The target was an RNA-binding S4 domain protein from Pseudomonadota.

Target sequence: MTASDEQRLDKWLWHARFVKSRSLAAKLIEEGCIRVNRQRVVKAATCIKCGDVLTASLFGDVRVIEIRGIGERRGPPDEAAALYCERLGSPPSTSRNGEGGESDA

Starting minibinder sequence: GPEPEPPENSPEGIRKYIRFQRRGALFKRLARRARRRGYRREVRRLERRWERAKRLAFAGYVRRALREIEELIREVMAL

The two are predicted to dock like this:
Amino acid sequence: MTASDEQRLDKWLWHARFVKSRSLAAKLIEEGCIRVNRQRVVKAATCIKCGDVLTASLFGDVRVIEIRGIGERRGPPDEAAALYCERLGSPPSTSRNGEGGESDA
Amino acid sequence: GPEPEPPENSPEGIRKYIRFQRRGALFKRLARRARRRGYRREVRRLERRWERAKRLAFAGYVRRALREIEELIREVMAL
């Protein structure tokens, strides 16, 4: 595995638009809200890669997410949505990552 | 009038989002318990308001979202 195949979890969450800032992502990880491959992680710098499965307890919702890509930037919502595949228990596809409230509008 | 919302990436903003996360988890536990006790209609009404509170927090209205979740917790505990 090369370094280009990994990304810090806090950065990835921000790229995938799960949170609006990297600082908030880091704090949520430190609070124990994320599992990677069933293991709770509390270090924001934990590296993840394609194929890893996140279980995220975010703002009252539990989401199960398979990582499909490592983004190079926080792009528009369609680009962000391509970075993951949401699994069992996910909200309807039109409600990805807090679409109603997270838009940068 | 209502206080301005703190910037999301400020220390205050982050503290309030973390509090909202913790209080949301509590509300969901209490709501599950109330539903098991037979308060399905009441819990469904509270959960719709919870969805609105989440949208407020994601829209940057974290102070307002916190006020909503505190009221929701009080109401579900009263069932």

All structures and binding effects described here were computed rather than measured.

The first mutant, Q21->L in helix 1 of the binder, ranked worse than the starting design, which remained the parent sequence. The swap replaced a polar amide with a hydrophobic side chain, but neither design had a reliable pose from which to read the cause.

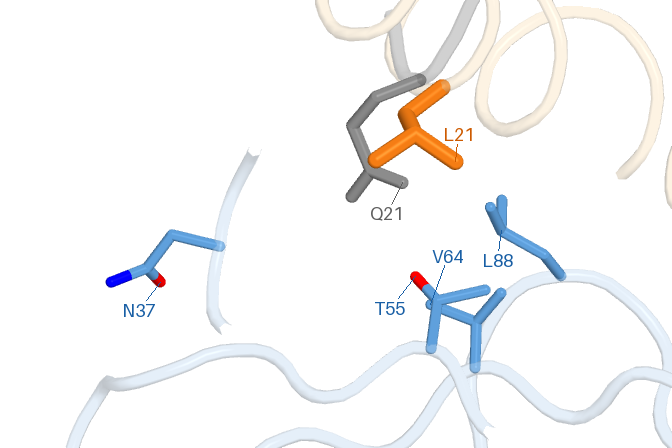
The Q21->L swap near target N37, T55, V64 and L88, with the old binder overlaid on the new pose, the old side chain gray, the new one orange and target residues blue. The close-ups each come from a single predicted structure, whose polar contacts are dashed; only those that persist from model to model count as bonds in the text.

Y17->R/Q21->Y, both in helix 1, also underperformed in silico. One position traded an aromatic ring for a positive charge while the other gained a ring. The placement on the target stayed uncertain, and the two effects could not be separated.

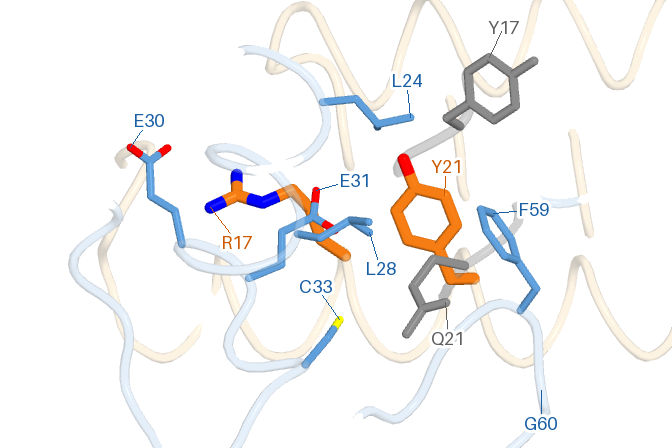
Y17->R/Q21->Y with target L24, L28, E31 and F59.

N9->R/F58->G was predicted to be neutral and was not kept. It added a charge to a binder loop and removed an aromatic side chain from helix 2. Glycine usually weakens a helix, but no net cost appeared in this poorly defined complex.

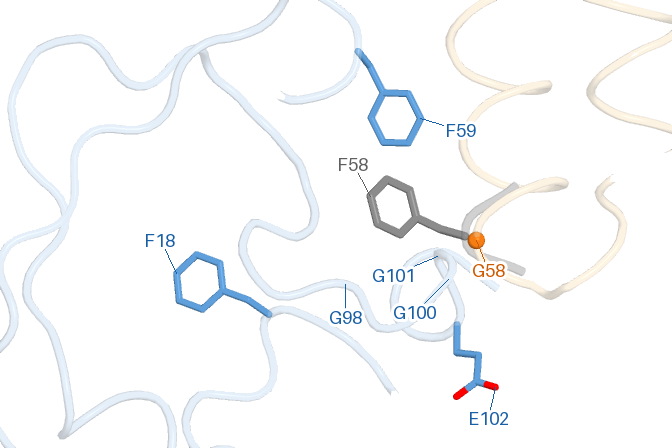
The F58->G swap beside target F18, F59 and G98.

The helix 2 mutant K54->M/F58->D ranked worse than the parent sequence. Losing a lysine and exchanging a ring for a carboxylate made this stretch of the binder more negative, although no dependable contacts linked that change to the result.

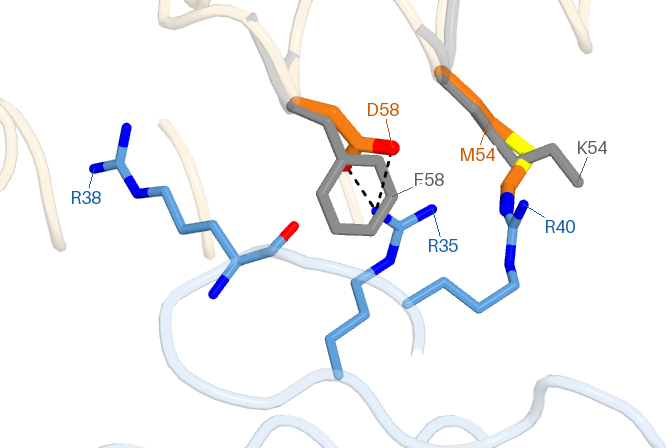
K54->M/F58->D near target R35, R38 and R40, with the old binder overlaid on the new pose.

Q21->R was predicted to be deleterious. A long, charged side chain thus served no better than leucine as a replacement at binder position 21, hinting that glutamine itself mattered, though the binding mode was still unresolved.

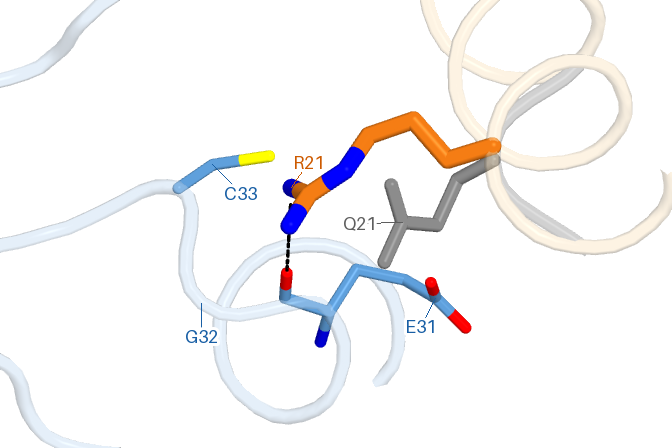
Q21->R near target E31, G32 and C33, with the old binder overlaid on the new pose.

With R22->V/R55->Y, the binder again underperformed in silico. Helices 1 and 2 each gave up an arginine for a more hydrophobic residue, and without a trustworthy pose the decline had no structural explanation.

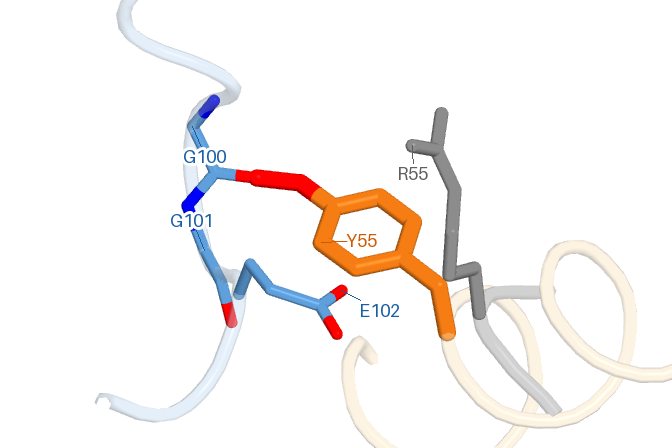
The R55->Y swap beside target G100, G101 and E102.

E8->D/I14->M ranked worse as well. Both swaps were conservative, shortening an acidic side chain in a binder loop and replacing a branched residue in helix 1 with a flexible one. Neither this mutant nor the parent sequence could be placed with confidence.

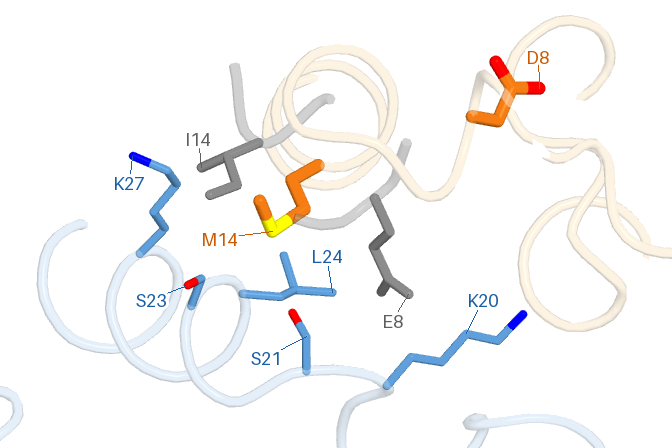
E8->D/I14->M with target K20, S21, S23, L24 and K27.

E8->L was predicted to be beneficial, and this mutant became the parent sequence. The complex now had a defined pose, in which L8 of the binder loop lay against target K20 and made a backbone hydrogen bond to target S21. Lysine carries a long hydrocarbon stem beneath its charge, which may have offered leucine a suitable surface and helped to seat the loop.

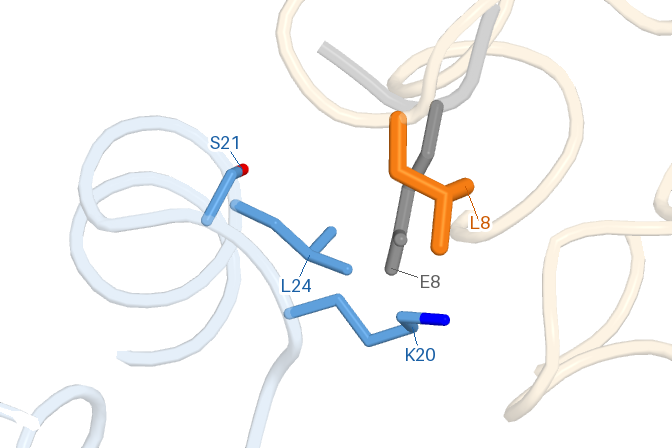
E8->L with target K20, S21 and L24.

L8->E/F58->E ranked worse than the new parent sequence. The restored binder E8 formed a salt bridge with target K20 but lacked the bond to S21. In helix 2, binder F58 had rested against target F18, N97, G98 and E99, whereas glutamate there made only a backbone hydrogen bond to K20. The pose shifted, and binder Q21 lost its hydrogen bond to the backbone of target F59. The new polar contacts apparently did not repay the lost packing.

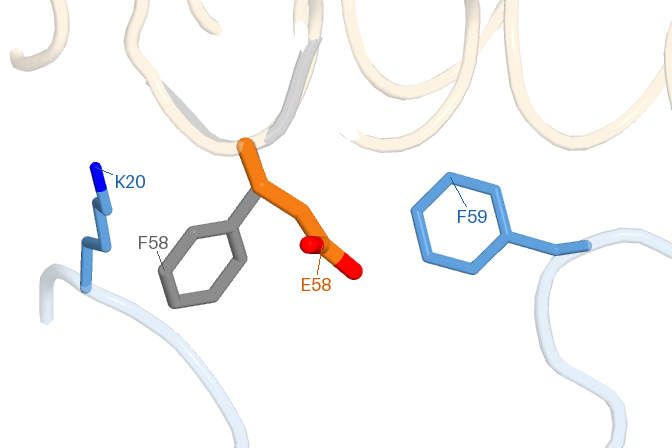
The F58->E swap with target K20 and F59, the old binder overlaid on the new pose.

F20->A/W50->F outperformed the parent sequence in silico by a wide margin, and both swaps were carried forward. Binder F20 in helix 1 and W50 in helix 2 had both pressed against F59, a loop residue of the target. Afterwards, binder A20 only grazed that ring, F50 still engaged it, and A57 and I69 newly reached it from helices 2 and 3. Smaller side chains plausibly let the ring settle further between the helices, though neither swap was tested alone. The gain came despite binder Q21 losing a hydrogen bond to the backbone of target S57, and binder F58 parting from target N97 and E99.

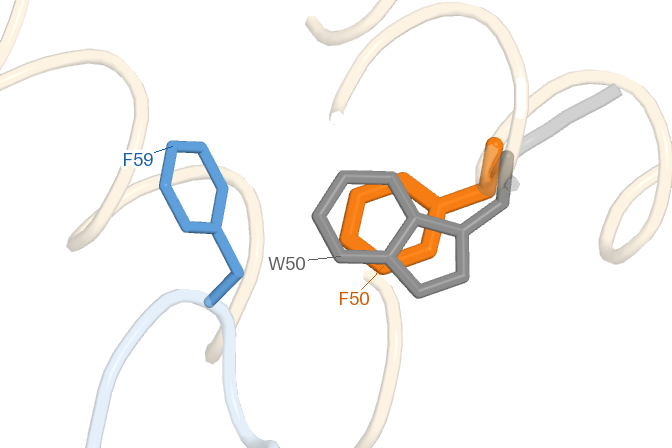
The W50->F swap beside target F59.

G24->L, in helix 1, was predicted to be strongly deleterious. The glycine had scarcely met target F59, and leucine contacted it directly. Binder Q21 regained its bond to target S57 and binder K28 reached target G60, but binder F50 and I69 lost hold of target F59, while binder E51 came close to the similarly charged target D61. The leucine probably filled space that the target's ring needed, so that a new local contact displaced more valuable ones.

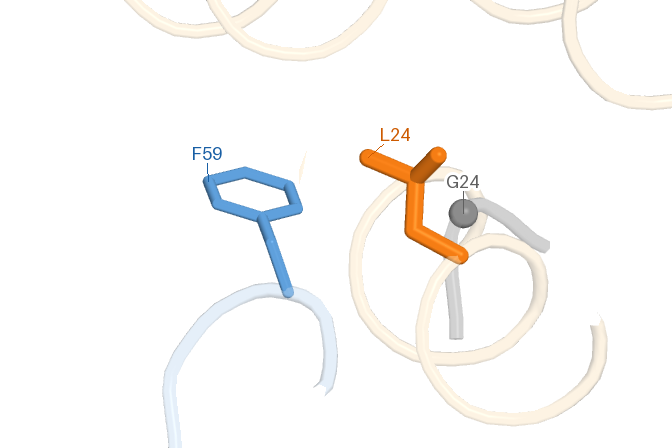
G24->L beside target F59.

The helix 1 mutant I18->S/Q21->I ranked far worse and had no reliable pose. Binder I18 had lain across K27, L28 and E31 of a target helix, a surface that a small, polar serine would cover poorly. Binder Q21 had contacted target L58 and F59 and hydrogen-bonded to the latter's backbone, which an isoleucine side chain cannot do. Either loss could have been responsible.

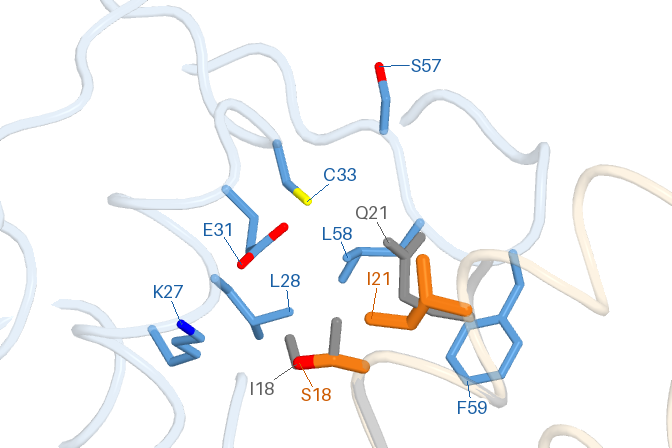
I18->S/Q21->I overlaid on the parent's pose, with target K27, L28, E31, L58 and F59.

N9->D/A59->R ranked about level with the parent sequence, which was retained. Before and after the swaps, binder loop position 9 only brushed target S21 and S23, and position 59 in helix 2 only brushed target K20. Binder F58 regained contact with target N97, to no evident benefit. Both swapped sites seemed too peripheral for their charge to matter much.

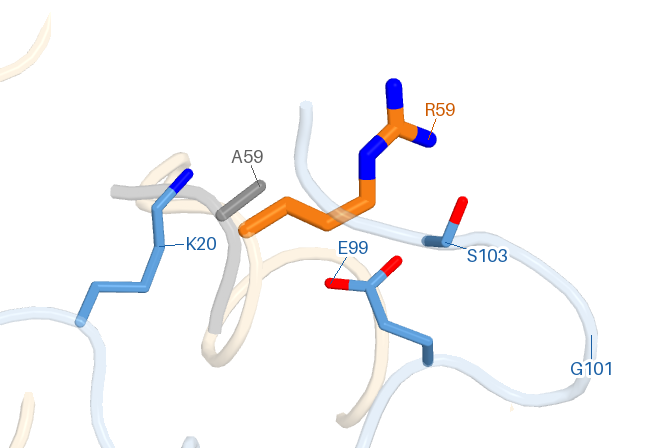
The A59->R swap with target K20, E99, G101 and S103.

Q21->F/G60->W underperformed severely in silico, and the binder could no longer be placed with confidence. Phenylalanine removed the amide through which binder Q21 bonded to the backbone of target F59. Tryptophan added great bulk at a binder loop glycine that had made only marginal contact with target K20. The lost bond, crowding or a distorted loop might each have contributed.

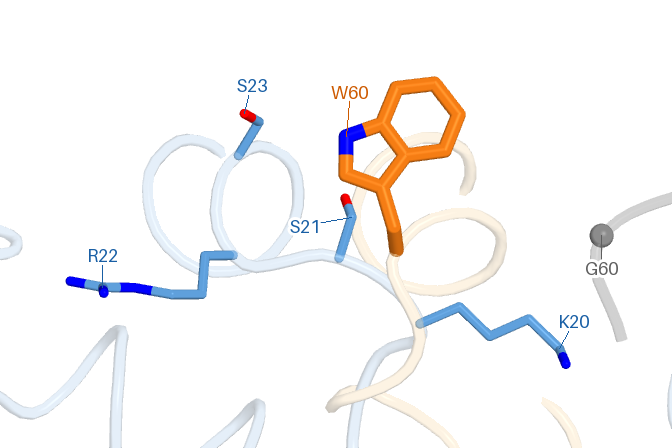
The G60->W swap overlaid on the parent's pose, with target K20, S21, R22 and S23.

Y17->F/R55->Q ranked better and was adopted as the parent sequence. In helix 1, binder F17 kept the tyrosine's contacts with target L24, L28 and F59, a nonpolar patch that may prefer a ring without a hydroxyl. In helix 2, binder R55 had hardly reached target E99, and glutamine had no persistent partner. Nearby, binder F58 gained contact with target L58, and the backbone of binder A59 formed a hydrogen bond to target K20. The improvement could not be assigned to either swap alone.

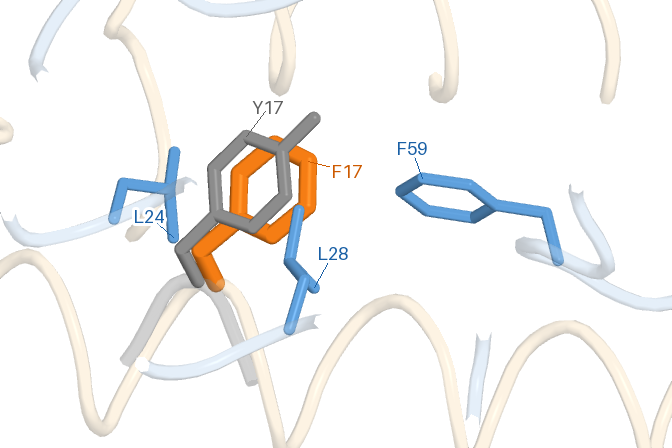
The Y17->F swap with target L24, L28 and F59.

F17->L/F58->N was predicted to be highly deleterious. It removed two binder rings, that of F17 from target L24, L28 and F59, and that of F58 from target L58, F59 and G98. No dependable pose remained, suggesting that a smaller leucine and a polar asparagine could not together maintain the enclosure around target F59.

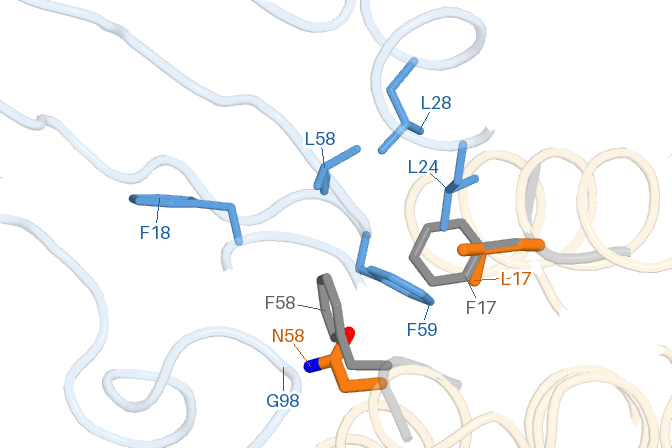
F17->L/F58->N overlaid on the parent's pose, with target L24, L28, L58, F59 and G98.

The predicted effect of A59->R/Y61->M was neutral, leaving the parent sequence unchanged. Binder R59 preserved the hydrogen bond to target K20, as expected for a bond made by the backbone, and added a contact with target E102. Binder loop position 61 had no lasting contact with the target as either tyrosine or methionine.

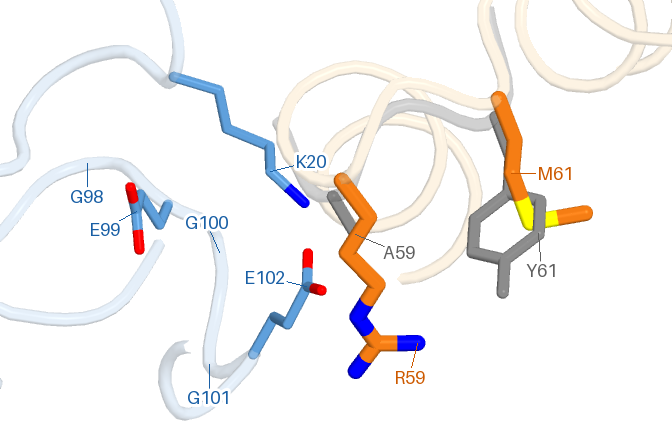
A59->R/Y61->M with target K20 and G98 through E102.

The reversion L8->E underperformed in silico. Glutamate in the binder loop still lay against target K20 and added a salt bridge to it, but the leucine's contact with target L24 and the backbone hydrogen bond to target S21 were gone. In line with the earlier mutants at this position, hydrophobic seating of the loop appeared to be worth more than a charge pair.

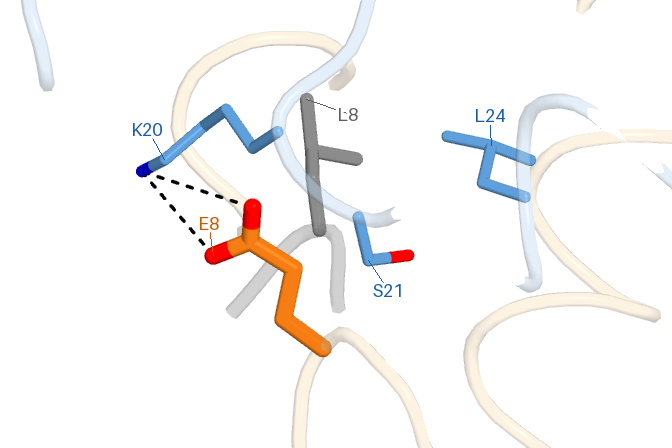
L8->E with target K20, S21 and L24.

The best design overall was E8->L/Y17->F/F20->A/W50->F/R55->Q, which ranked far better than the start and had a confidently predicted interface.

Final sequence: GPEPEPPLNSPEGIRKFIRAQRRGALFKRLARRARRRGYRREVRRLERRFERAKQLAFAGYVRRALREIEELIREVMAL

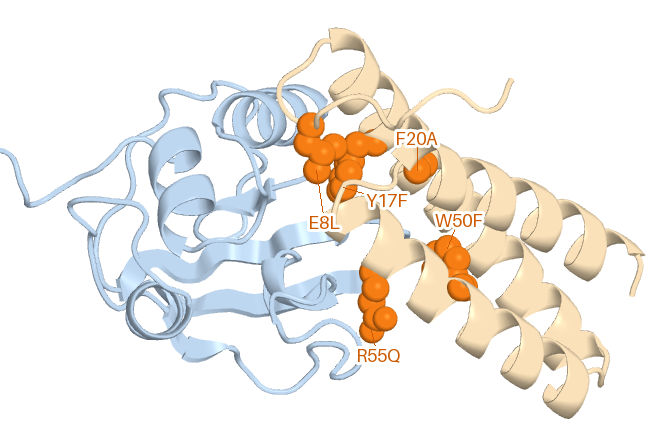
The whole final complex, with the target pale blue, the binder pale orange and side chains that differ from the start shown as orange spheres.

Taken together, the predictions favored a binder that enclosed target F59 in a roomy, largely hydrophobic pocket, lined by binder F17, Q21, F50, K54, A57, F58 and I69. Glycine was preferred to leucine at binder position 24, and the pairing of A20 with F50 was much preferred to bulkier residues. Glutamine was favored at binder position 21, where it both packed against the target loop and hydrogen-bonded to its backbone; every mutant that replaced it ranked worse.

Beside this pocket, the models favored nonpolar binder residues along the target helix, with I14, F17 and I18 covering target S23, L24, K27, L28 and E31, and binder L8 resting on target K20 and L24. Salt bridges joined binder R22 to target E31 and binder K28 and K54 to target D61, although their individual worth was not isolated, and binder E51 remained near the like charge of D61. Binder positions 9, 59 and 61 tolerated the swaps tried. The predictions disfavored an acidic residue at binder position 8, loss of the amide at 21, joint removal of the rings at 17 and 58, and added bulk in the space occupied by target F59.